# Nanobody variants against Immunity protein 53

Target, Immunity protein 53 from Flavobacteriales: MEIIDWIQDWFKGNCDGEWEQREAIQITTSDNPGWELEIDVSNTSLAMITIPWILNENSKDDWYGVKIENQRFSASGDAGKLKFLLGLFRETVEKIEGMDA

Starting nanobody, numbered sequentially along the chain: DVQLVESGGGLVQPGGSLRLSCAASGFTFSDYDMGWFRQAPGKEREFIGAIDDTGIFKFYAVSEWGRFTISRDNSKNTLYLQMNSLRPEDTAVYYCAAQDASLTGAERRFQYWGQGTLVTVSS

Here is the predicted structure of the unmutated complex.
Amino acid sequence: MEIIDWIQDWFKGNCDGEWEQREAIQITTSDNPGWELEIDVSNTSLAMITIPWILNENSKDDWYGVKIENQRFSASGDAGKLKFLLGLFRETVEKIEGMDA
Amino acid sequence: DVQLVESGGGLVQPGGSLRLSCAASGFTFSDYDMGWFRQAPGKEREFIGAIDDTGIFKFYAVSEWGRFTISRDNSKNTLYLQMNSLRPEDTAVYYCAAQDASLTGAERRFQYWGQGTLVTVSS
Repeated sequence: MEIIDWIQDWFKGNCDGEWEQREAIQITTSDNPGWELEIDVSNTSLAMITIPWILNENSKDDWYGVKIENQRFSASGDAGKLKFLLGLFRETVEKIEGMDA
Repeated sequence: DVQLVESGGGLVQPGGSLRLSCAASGFTFSDYDMGWFRQAPGKEREFIGAIDDTGIFKFYAVSEWGRFTISRDNSKNTLYLQMNSLRPEDTAVYYCAAQDASLTGAERRFQYWGQGTLVTVSS
């Protein structure tokens, strides 16, 4: 499944009349330059876990970072990383959902 | 035959530390995500944390809040759990588990489990 289709399906599945009204998914640019992705993961399978800050930096133009803290998924990356950051979110959701078995 | 063997459990005082090991054999360790779980008497099995096949991504249950550190050494086929600031509530049998990292979707499951090692936190 393509990443945009996946995130749309995930978003729809999470809508409950309240969660989506609180800026549940935010994609913004940074002055680095780059992308920032913030997702409210309260009331999801990710609410019960943390990811300590991970920074993967190969160069000024090839980097990303991610954490889960306080029931928020926070990721950032260089200007070419938007699709990658969304993919990282998908990967995280799928790994955590596999742990419930 | 796949085997996961936990070791390092024992009796420790509150506030103490313990390092658990999980020795793996019978599969290509570097192809598997690894996890730690525990089960206290009369309770359901509880997720503690997981580490991906590369060792870069680490996931922790919120309740463990910085007290535990998961790591792996793929050259030694060994998974570790460093436990600090131990409390009586941490008394449980601790299990390691393995999940094929190539599996996708919500139906992923830990396929292999160890026999467990007992940790007792008591004065």

All structures and binding effects described here are computed predictions, not measurements.

## Candidate 1: K58→N, A106→K, F110→W

In the starting nanobody, our first baseline, K58 in CDR2 grazes target T50, I51 and P52. In CDR3, A106 makes no steady contact and F110 rests on target M99. What happens with asparagine, lysine and tryptophan in their places?

Prediction: The swaps are expected to hurt badly. No reliable binding pose emerges, so contacts cannot explain the result, though tryptophan may be too bulky beside target M99.

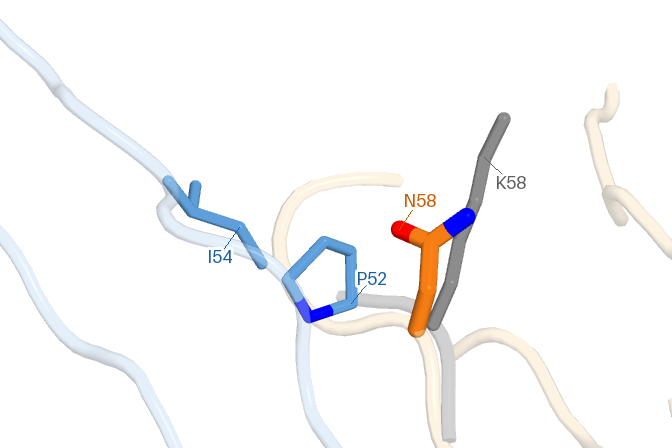
K58→N near target P52 and I54, with the old side chain gray, the new one orange and target residues blue. These views use one predicted model apiece and draw its polar contacts as dashes; the text counts only contacts that most of the models share.

## Candidate 2: F59→R, G105→L, A106→H

Binder F59 in CDR2 lies against target I51, K95 and I96. In CDR3, G105 brushes target E94, while A106 has no regular partner. How do these three swaps fare?

Prediction: They are expected to hurt greatly, and the binder's placement becomes uncertain. Putting charged arginine on a largely nonpolar patch is one plausible cause.

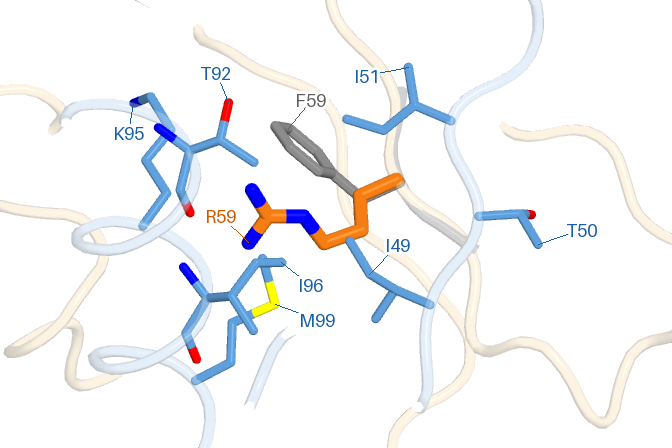
F59→R, overlaid on the baseline pose, near target I51, K95 and I96.

## Candidate 3: F59→L, G105→R, R109→N

Leucine now replaces the F59 ring that covers target I51, K95 and I96. G105 and R109 in CDR3, which only skim target E94 and G98 respectively, become arginine and asparagine. What follows?

Prediction: This set is expected to hurt severely, leaving no dependable pose. Nonpolar character alone may not suffice at binder position 59, but the CDR3 swaps could also be responsible.

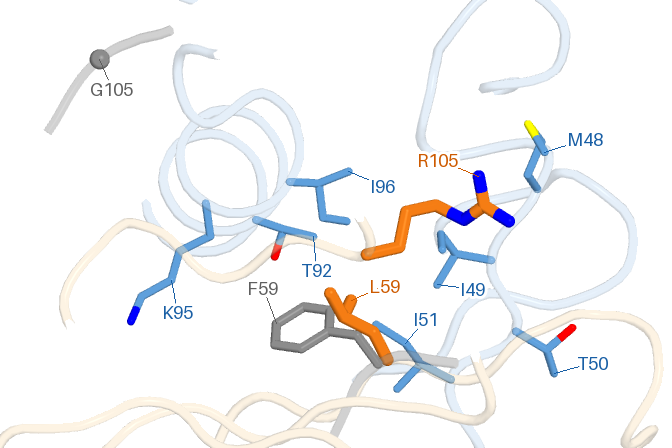
F59→L and G105→R, with target residues including I51, T92, K95 and I96.

## Candidate 4: F59→Y, T104→H, R108→D

Binder F59 contacts target I51, K95 and I96, and T104 in CDR3 grazes target E94. R108, also in CDR3, leans on target K95 and G98, bringing two positive charges close. What do tyrosine, histidine and aspartate do here?

Prediction: Together they are expected to hurt a great deal, and the complex cannot be modelled with confidence. An acid near target K95 looks attractive on paper, but any benefit appears to be outweighed.

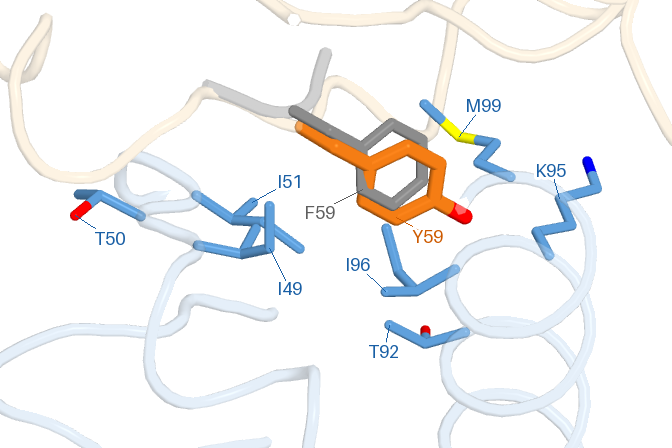
F59→Y among target I49, I51, T92, K95 and I96.

## Candidate 5: F57→M

Binder F57 in CDR2 sits on a hydrophobic patch formed by target strand residues I54, Y64 and V66 and helix residue L88. How does methionine compare?

Prediction: The swap is expected to help, and this becomes the baseline. M57 contacts target I51, I54 and V66. A flexible nonpolar chain probably fits this surface more easily than a rigid ring.

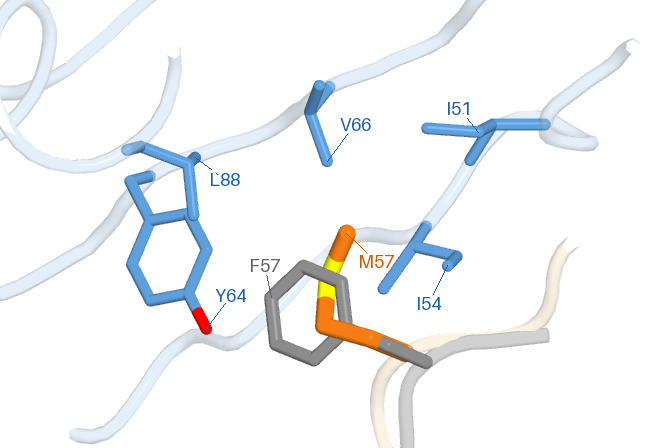
F57→M beside target I51, I54, Y64, V66 and L88.

## Candidate 6: M57→V

Binder M57 reaches target I51, I54 and V66. What if valine takes its place?

Prediction: Valine is expected to hurt sharply and yields no trustworthy pose, so M57 stays. Although nonpolar, valine is short and branches next to the backbone, so it may fail to reach the patch.

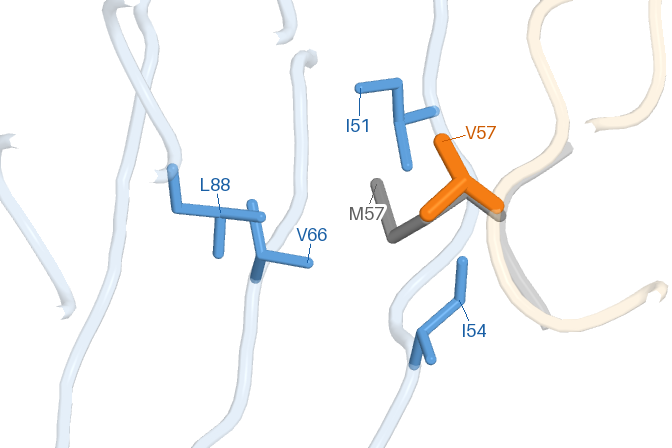
M57→V, overlaid on the baseline pose, near target I51, I54, V66 and L88.

## Candidate 7: D52→E, F110→L

Binder D52 in CDR2 only just reaches target K95, while F110 lies on target M99. What comes of lengthening the acid and trading the ring for leucine?

Prediction: The pair is expected to help greatly, and both swaps enter the baseline. E52 forms a salt bridge with target K95, probably thanks to its extra methylene, and L110 keeps the contact with target M99. Binder Q99 now meets that methionine too, and binder G105 gains a backbone hydrogen bond to target E94. The smaller leucine may let CDR3 settle against the helix, though this candidate does not separate the two swaps.

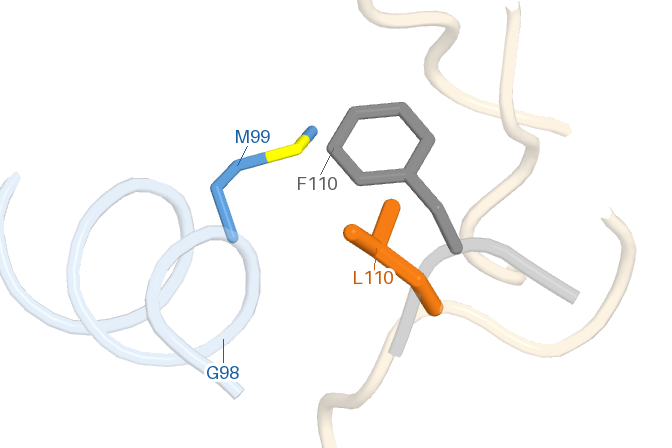
F110→L beside target G98 and M99.

## Candidate 8: I56→L, M57→L, Q99→M

Binder I56 in CDR2 skims target I54, N56 and Y64. M57 now rests on target I51 and V66, and Q99 in CDR3 on target M99. How do two leucines and a methionine perform?

Prediction: They are expected to help, and all three join the baseline. L56 keeps the same light contacts, L57 lightly touches target I51, I54, V66, L88 and T92, and binder M99 lies along target K95 and G98. Elsewhere, binder R108 gains a salt bridge with target E94, while F59 leaves target K95. The gain may reflect a subtle refitting that no single swap can claim.

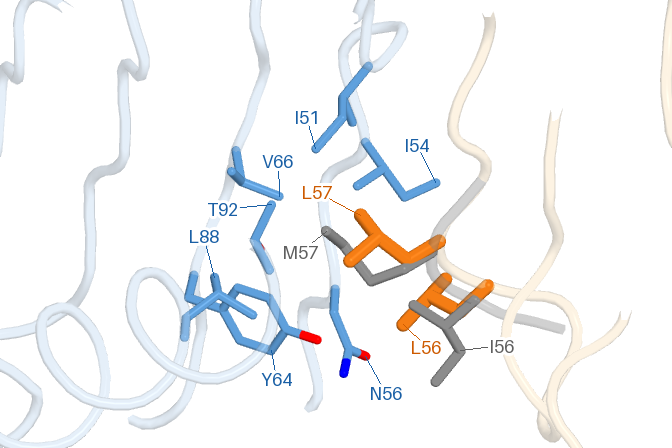
M57→L and I56→L near target I51, I54, N56, Y64 and V66.

## Candidate 9: F59→H, R108→L

Binder F59 now nestles among target I49, I51, T92 and I96. R108 forms salt bridges with target E91 and E94 and runs alongside K95. What is the effect of histidine and leucine?

Prediction: They are expected to hurt heavily, with no credible pose. Histidine is smaller and more polar than phenylalanine, and leucine cannot form salt bridges, so both sites may suffer.

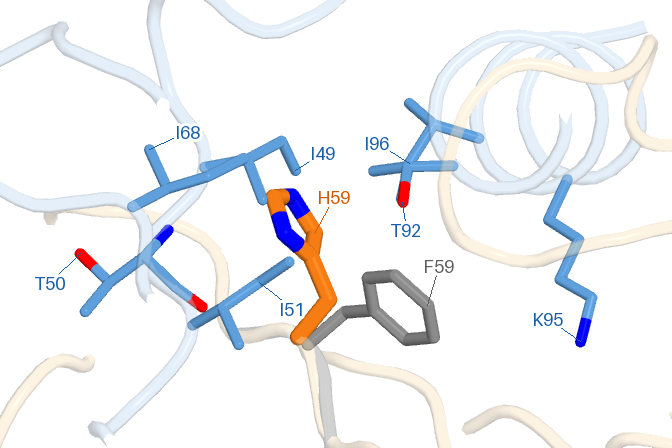
F59→H, overlaid on the baseline pose, among target I49, I51, T92 and I96.

## Candidate 10: F59→R, R108→T

Arginine replaces F59 against target I49, I51, T92 and I96, and threonine replaces R108, the partner of target E91 and E94. Where does that leave the binder?

Prediction: The combination is expected to hurt badly, and no binding arrangement is well supported. It probably pushes a charge into nonpolar surroundings while removing one that suits the target's acids.

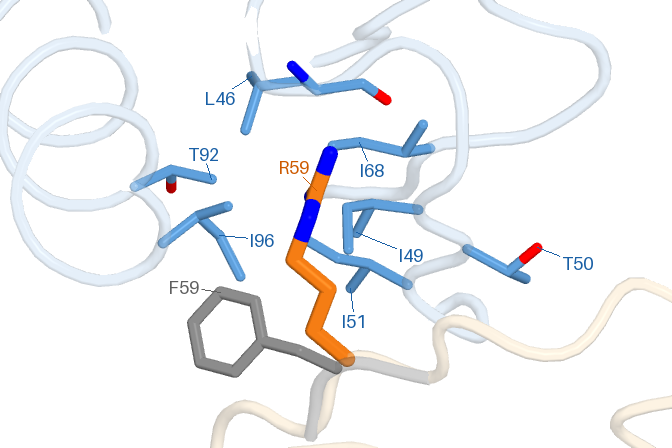
F59→R, overlaid on the baseline pose, with target I49, I51, T92 and I96.

## Candidate 11: F59→Y, R108→E

Here the F59 ring, set against target I49, I51, T92 and I96, gains a hydroxyl. R108, paired with target E91 and E94 but close to K95, reverses its charge. What is the net effect?

Prediction: These swaps are expected to hurt, and the baseline stands. Y59 keeps target I51, T92 and I96 but loses I49, while E108 lacks the salt bridges and touches target A101. Binder R109 moves against target K95, but binder D33 and M99 stop packing there, and the latter also leaves target G98. Repulsion from the target's glutamates may displace CDR3.

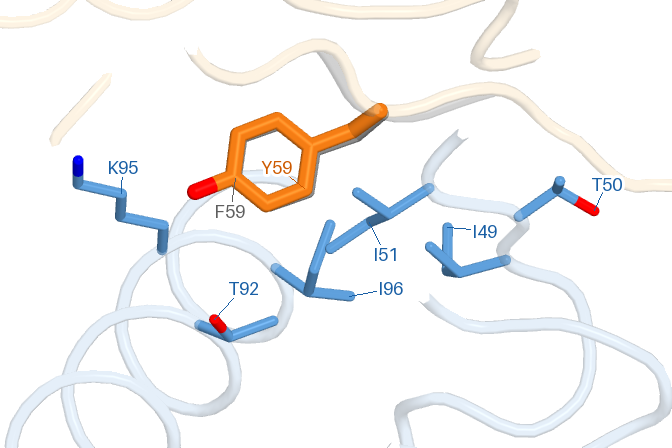
F59→Y next to target I49, I51, T92 and I96.

## Candidate 12: K58→S

Binder K58 makes only glancing contact with target T50, I51 and P52. What does a small, uncharged serine change?

Prediction: Binding is expected to stay about the same, so the baseline keeps K58. S58 grazes the same residues, although binder F59 loses its contact with target I49. The lysine side chain seems to contribute little.

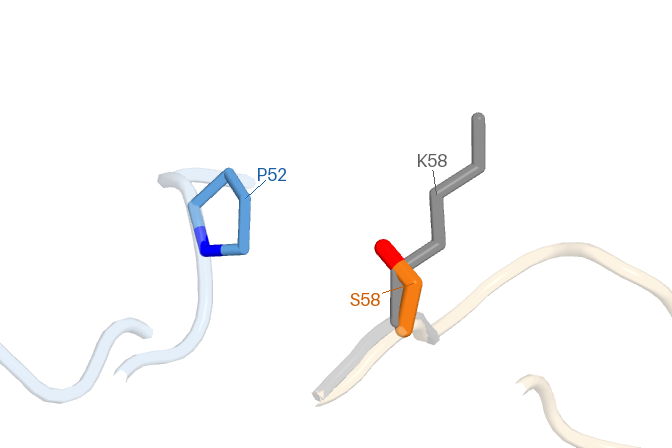
K58→S beside target P52.

## Candidate 13: L56→E, R108→H, L110→Y

Binder L56 brushes target I54, N56 and Y64, R108 pairs with target E91 and E94, and L110 rests on target M99. How do glutamate, histidine and tyrosine compare?

Prediction: The trio is expected to hurt severely. E56 gains a hydrogen bond to target N56, and Y110 still touches target M99. H108 lies against target E94 and K95 without salt bridges. Binder W65, in the framework, loses target T50 and P52, and binder M99 loses target K95. Lost charge pairing and extra bulk at position 110 may outweigh the new bond.

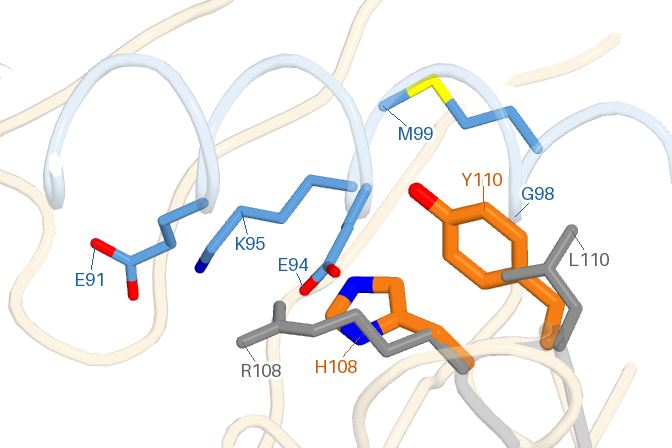
R108→H and L110→Y along target E91, E94, K95, G98 and M99.

## Candidate 14: M34→W, G105→S, L110→F

Binder M34 in CDR1 grazes target M99, L110 presses on that same residue, and the G105 backbone hydrogen-bonds to target E94. What if all three grow larger?

Prediction: Enlarging them is expected to hurt greatly. W34 has no steady target contact, S105 loses the hydrogen bond and skims target E97, and F110 stays on target M99. Binder W65 loses target T50 and P52, and binder M99 loses target G98. Added bulk may shift the binder's seating.

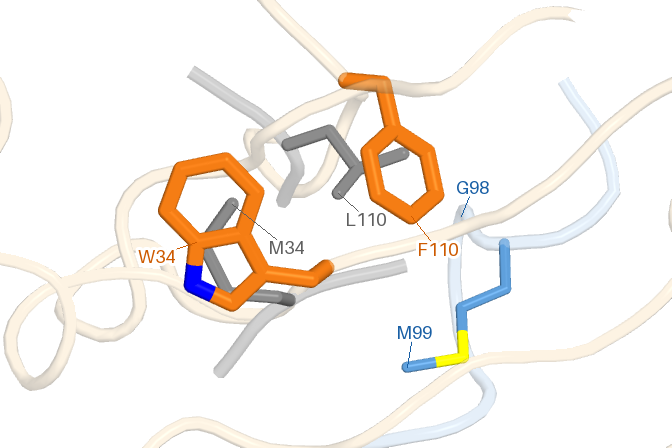
L110→F and M34→W with target G98 and M99.

## Candidate 15: K58→E, M99→Q

Binder K58 lightly touches target T50, I51 and P52, while binder M99 lies on target K95 and G98. What results from a charge reversal and a return to glutamine?

Prediction: Little change is expected, and neither swap is kept. E58 makes the same faint contacts. Q99 hydrogen-bonds to the backbone of target K95 and contacts target G98 and M99, while binder W65 loses target P52. Both positions seem tolerant, although opposing effects could be cancelling.

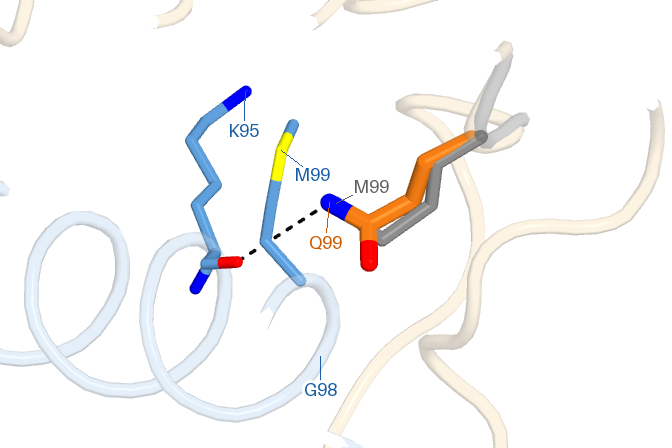
Binder M99→Q beside target K95, G98 and M99.

## Candidate 16: M34→E, L110→D

Binder M34 and L110 both touch target M99, the first only faintly. How do two acids fare in their places?

Prediction: They are expected to hurt a great deal. Neither holds a steady target contact, binder D33 and M99 stop packing against target K95, and binder W65 loses target P52. Charged groups are probably poor partners for the target's nonpolar methionine.

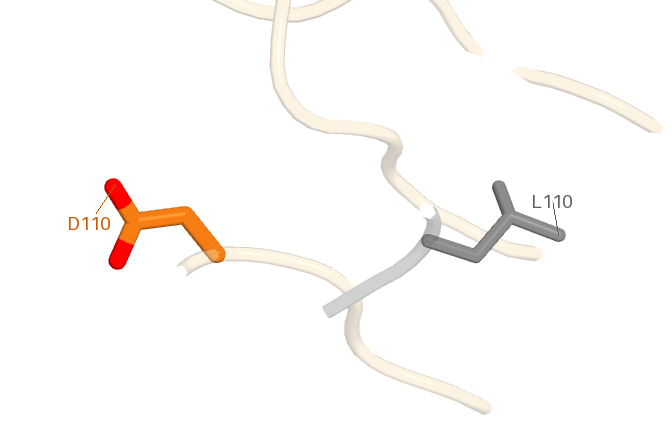
L110→D, with the baseline binder overlaid on the new pose and no target residue near enough to draw.

## Candidate 17: L110→F

Binder L110 sits against target M99. What does restoring the original phenylalanine do on its own?

Prediction: This single swap is expected to hurt badly. F110 still contacts target M99, but framework residues F37, F47 and W65 lose target M99, I49 and P52 respectively, and binder E52 comes near the like-charged target E91. New contacts, from binder F59 to target M99 and a hydrogen bond from binder R45 to the target A101 backbone, do not compensate. The ring probably unsettles the wider interface, which suggests that leucine contributes to the gain in candidate 7.

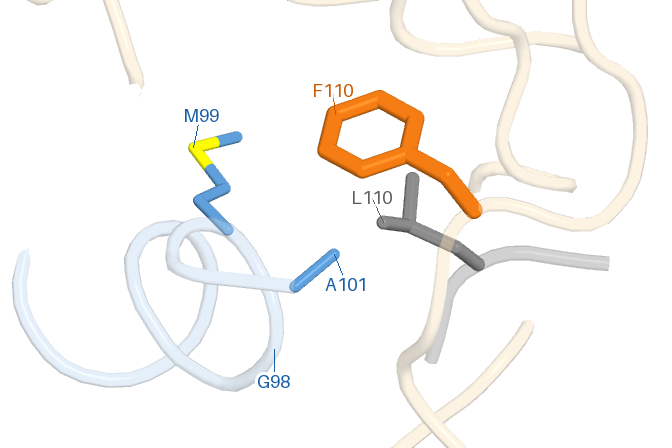
L110→F near target G98, M99 and A101.

## The final design: D52→E, I56→L, F57→L, Q99→M, F110→L

Candidate 8 is the best overall. Its interface is modelled with confidence, and it is predicted to be a far better binder than the start.

Final sequence: DVQLVESGGGLVQPGGSLRLSCAASGFTFSDYDMGWFRQAPGKEREFIGAIEDTGLLKFYAVSEWGRFTISRDNSKNTLYLQMNSLRPEDTAVYYCAAMDASLTGAERRLQYWGQGTLVTVSS

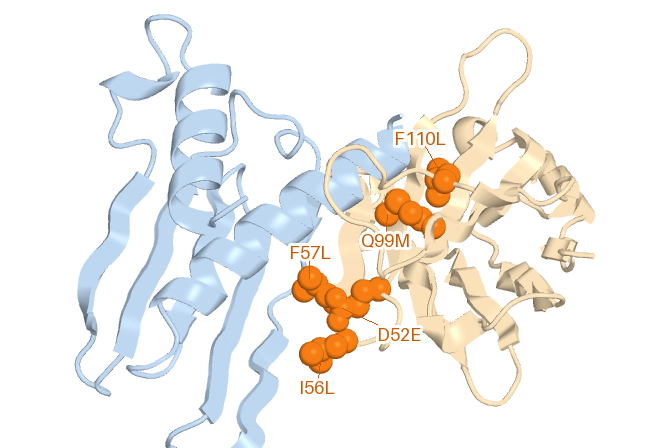
The final complex, with the target pale blue, the binder pale orange and side chains that differ from the start as orange spheres.

## What the predictions favor for this target

Along the target's helix, the predictions favor matched charges: binder D33 and E52 pair with target K95, and binder R108 with target E91 and E94. Target M99 is best served by a nonpolar surround of binder F37, F47 and L110. Leucine over phenylalanine at position 110 is a large preference, seen in isolation.

On the target's strands and adjoining helix face, they favor hydrophobic side chains that fit: F59 against target I49, I51, T92 and I96, and methionine or leucine at binder position 57. The backbones of binder Y60, V62 and G105 hydrogen-bond to target T50, M48 and E94 respectively, and binder W65 covers target T50 and P52. Binder position 58 appears permissive, and position 99 seems to accept methionine or glutamine.

The predictions argue against valine at binder position 57 and against rings or, less certainly, an acid at 110. Every candidate that replaces F59 or R108 also fares worse, so both are best kept, although neither is ever swapped alone.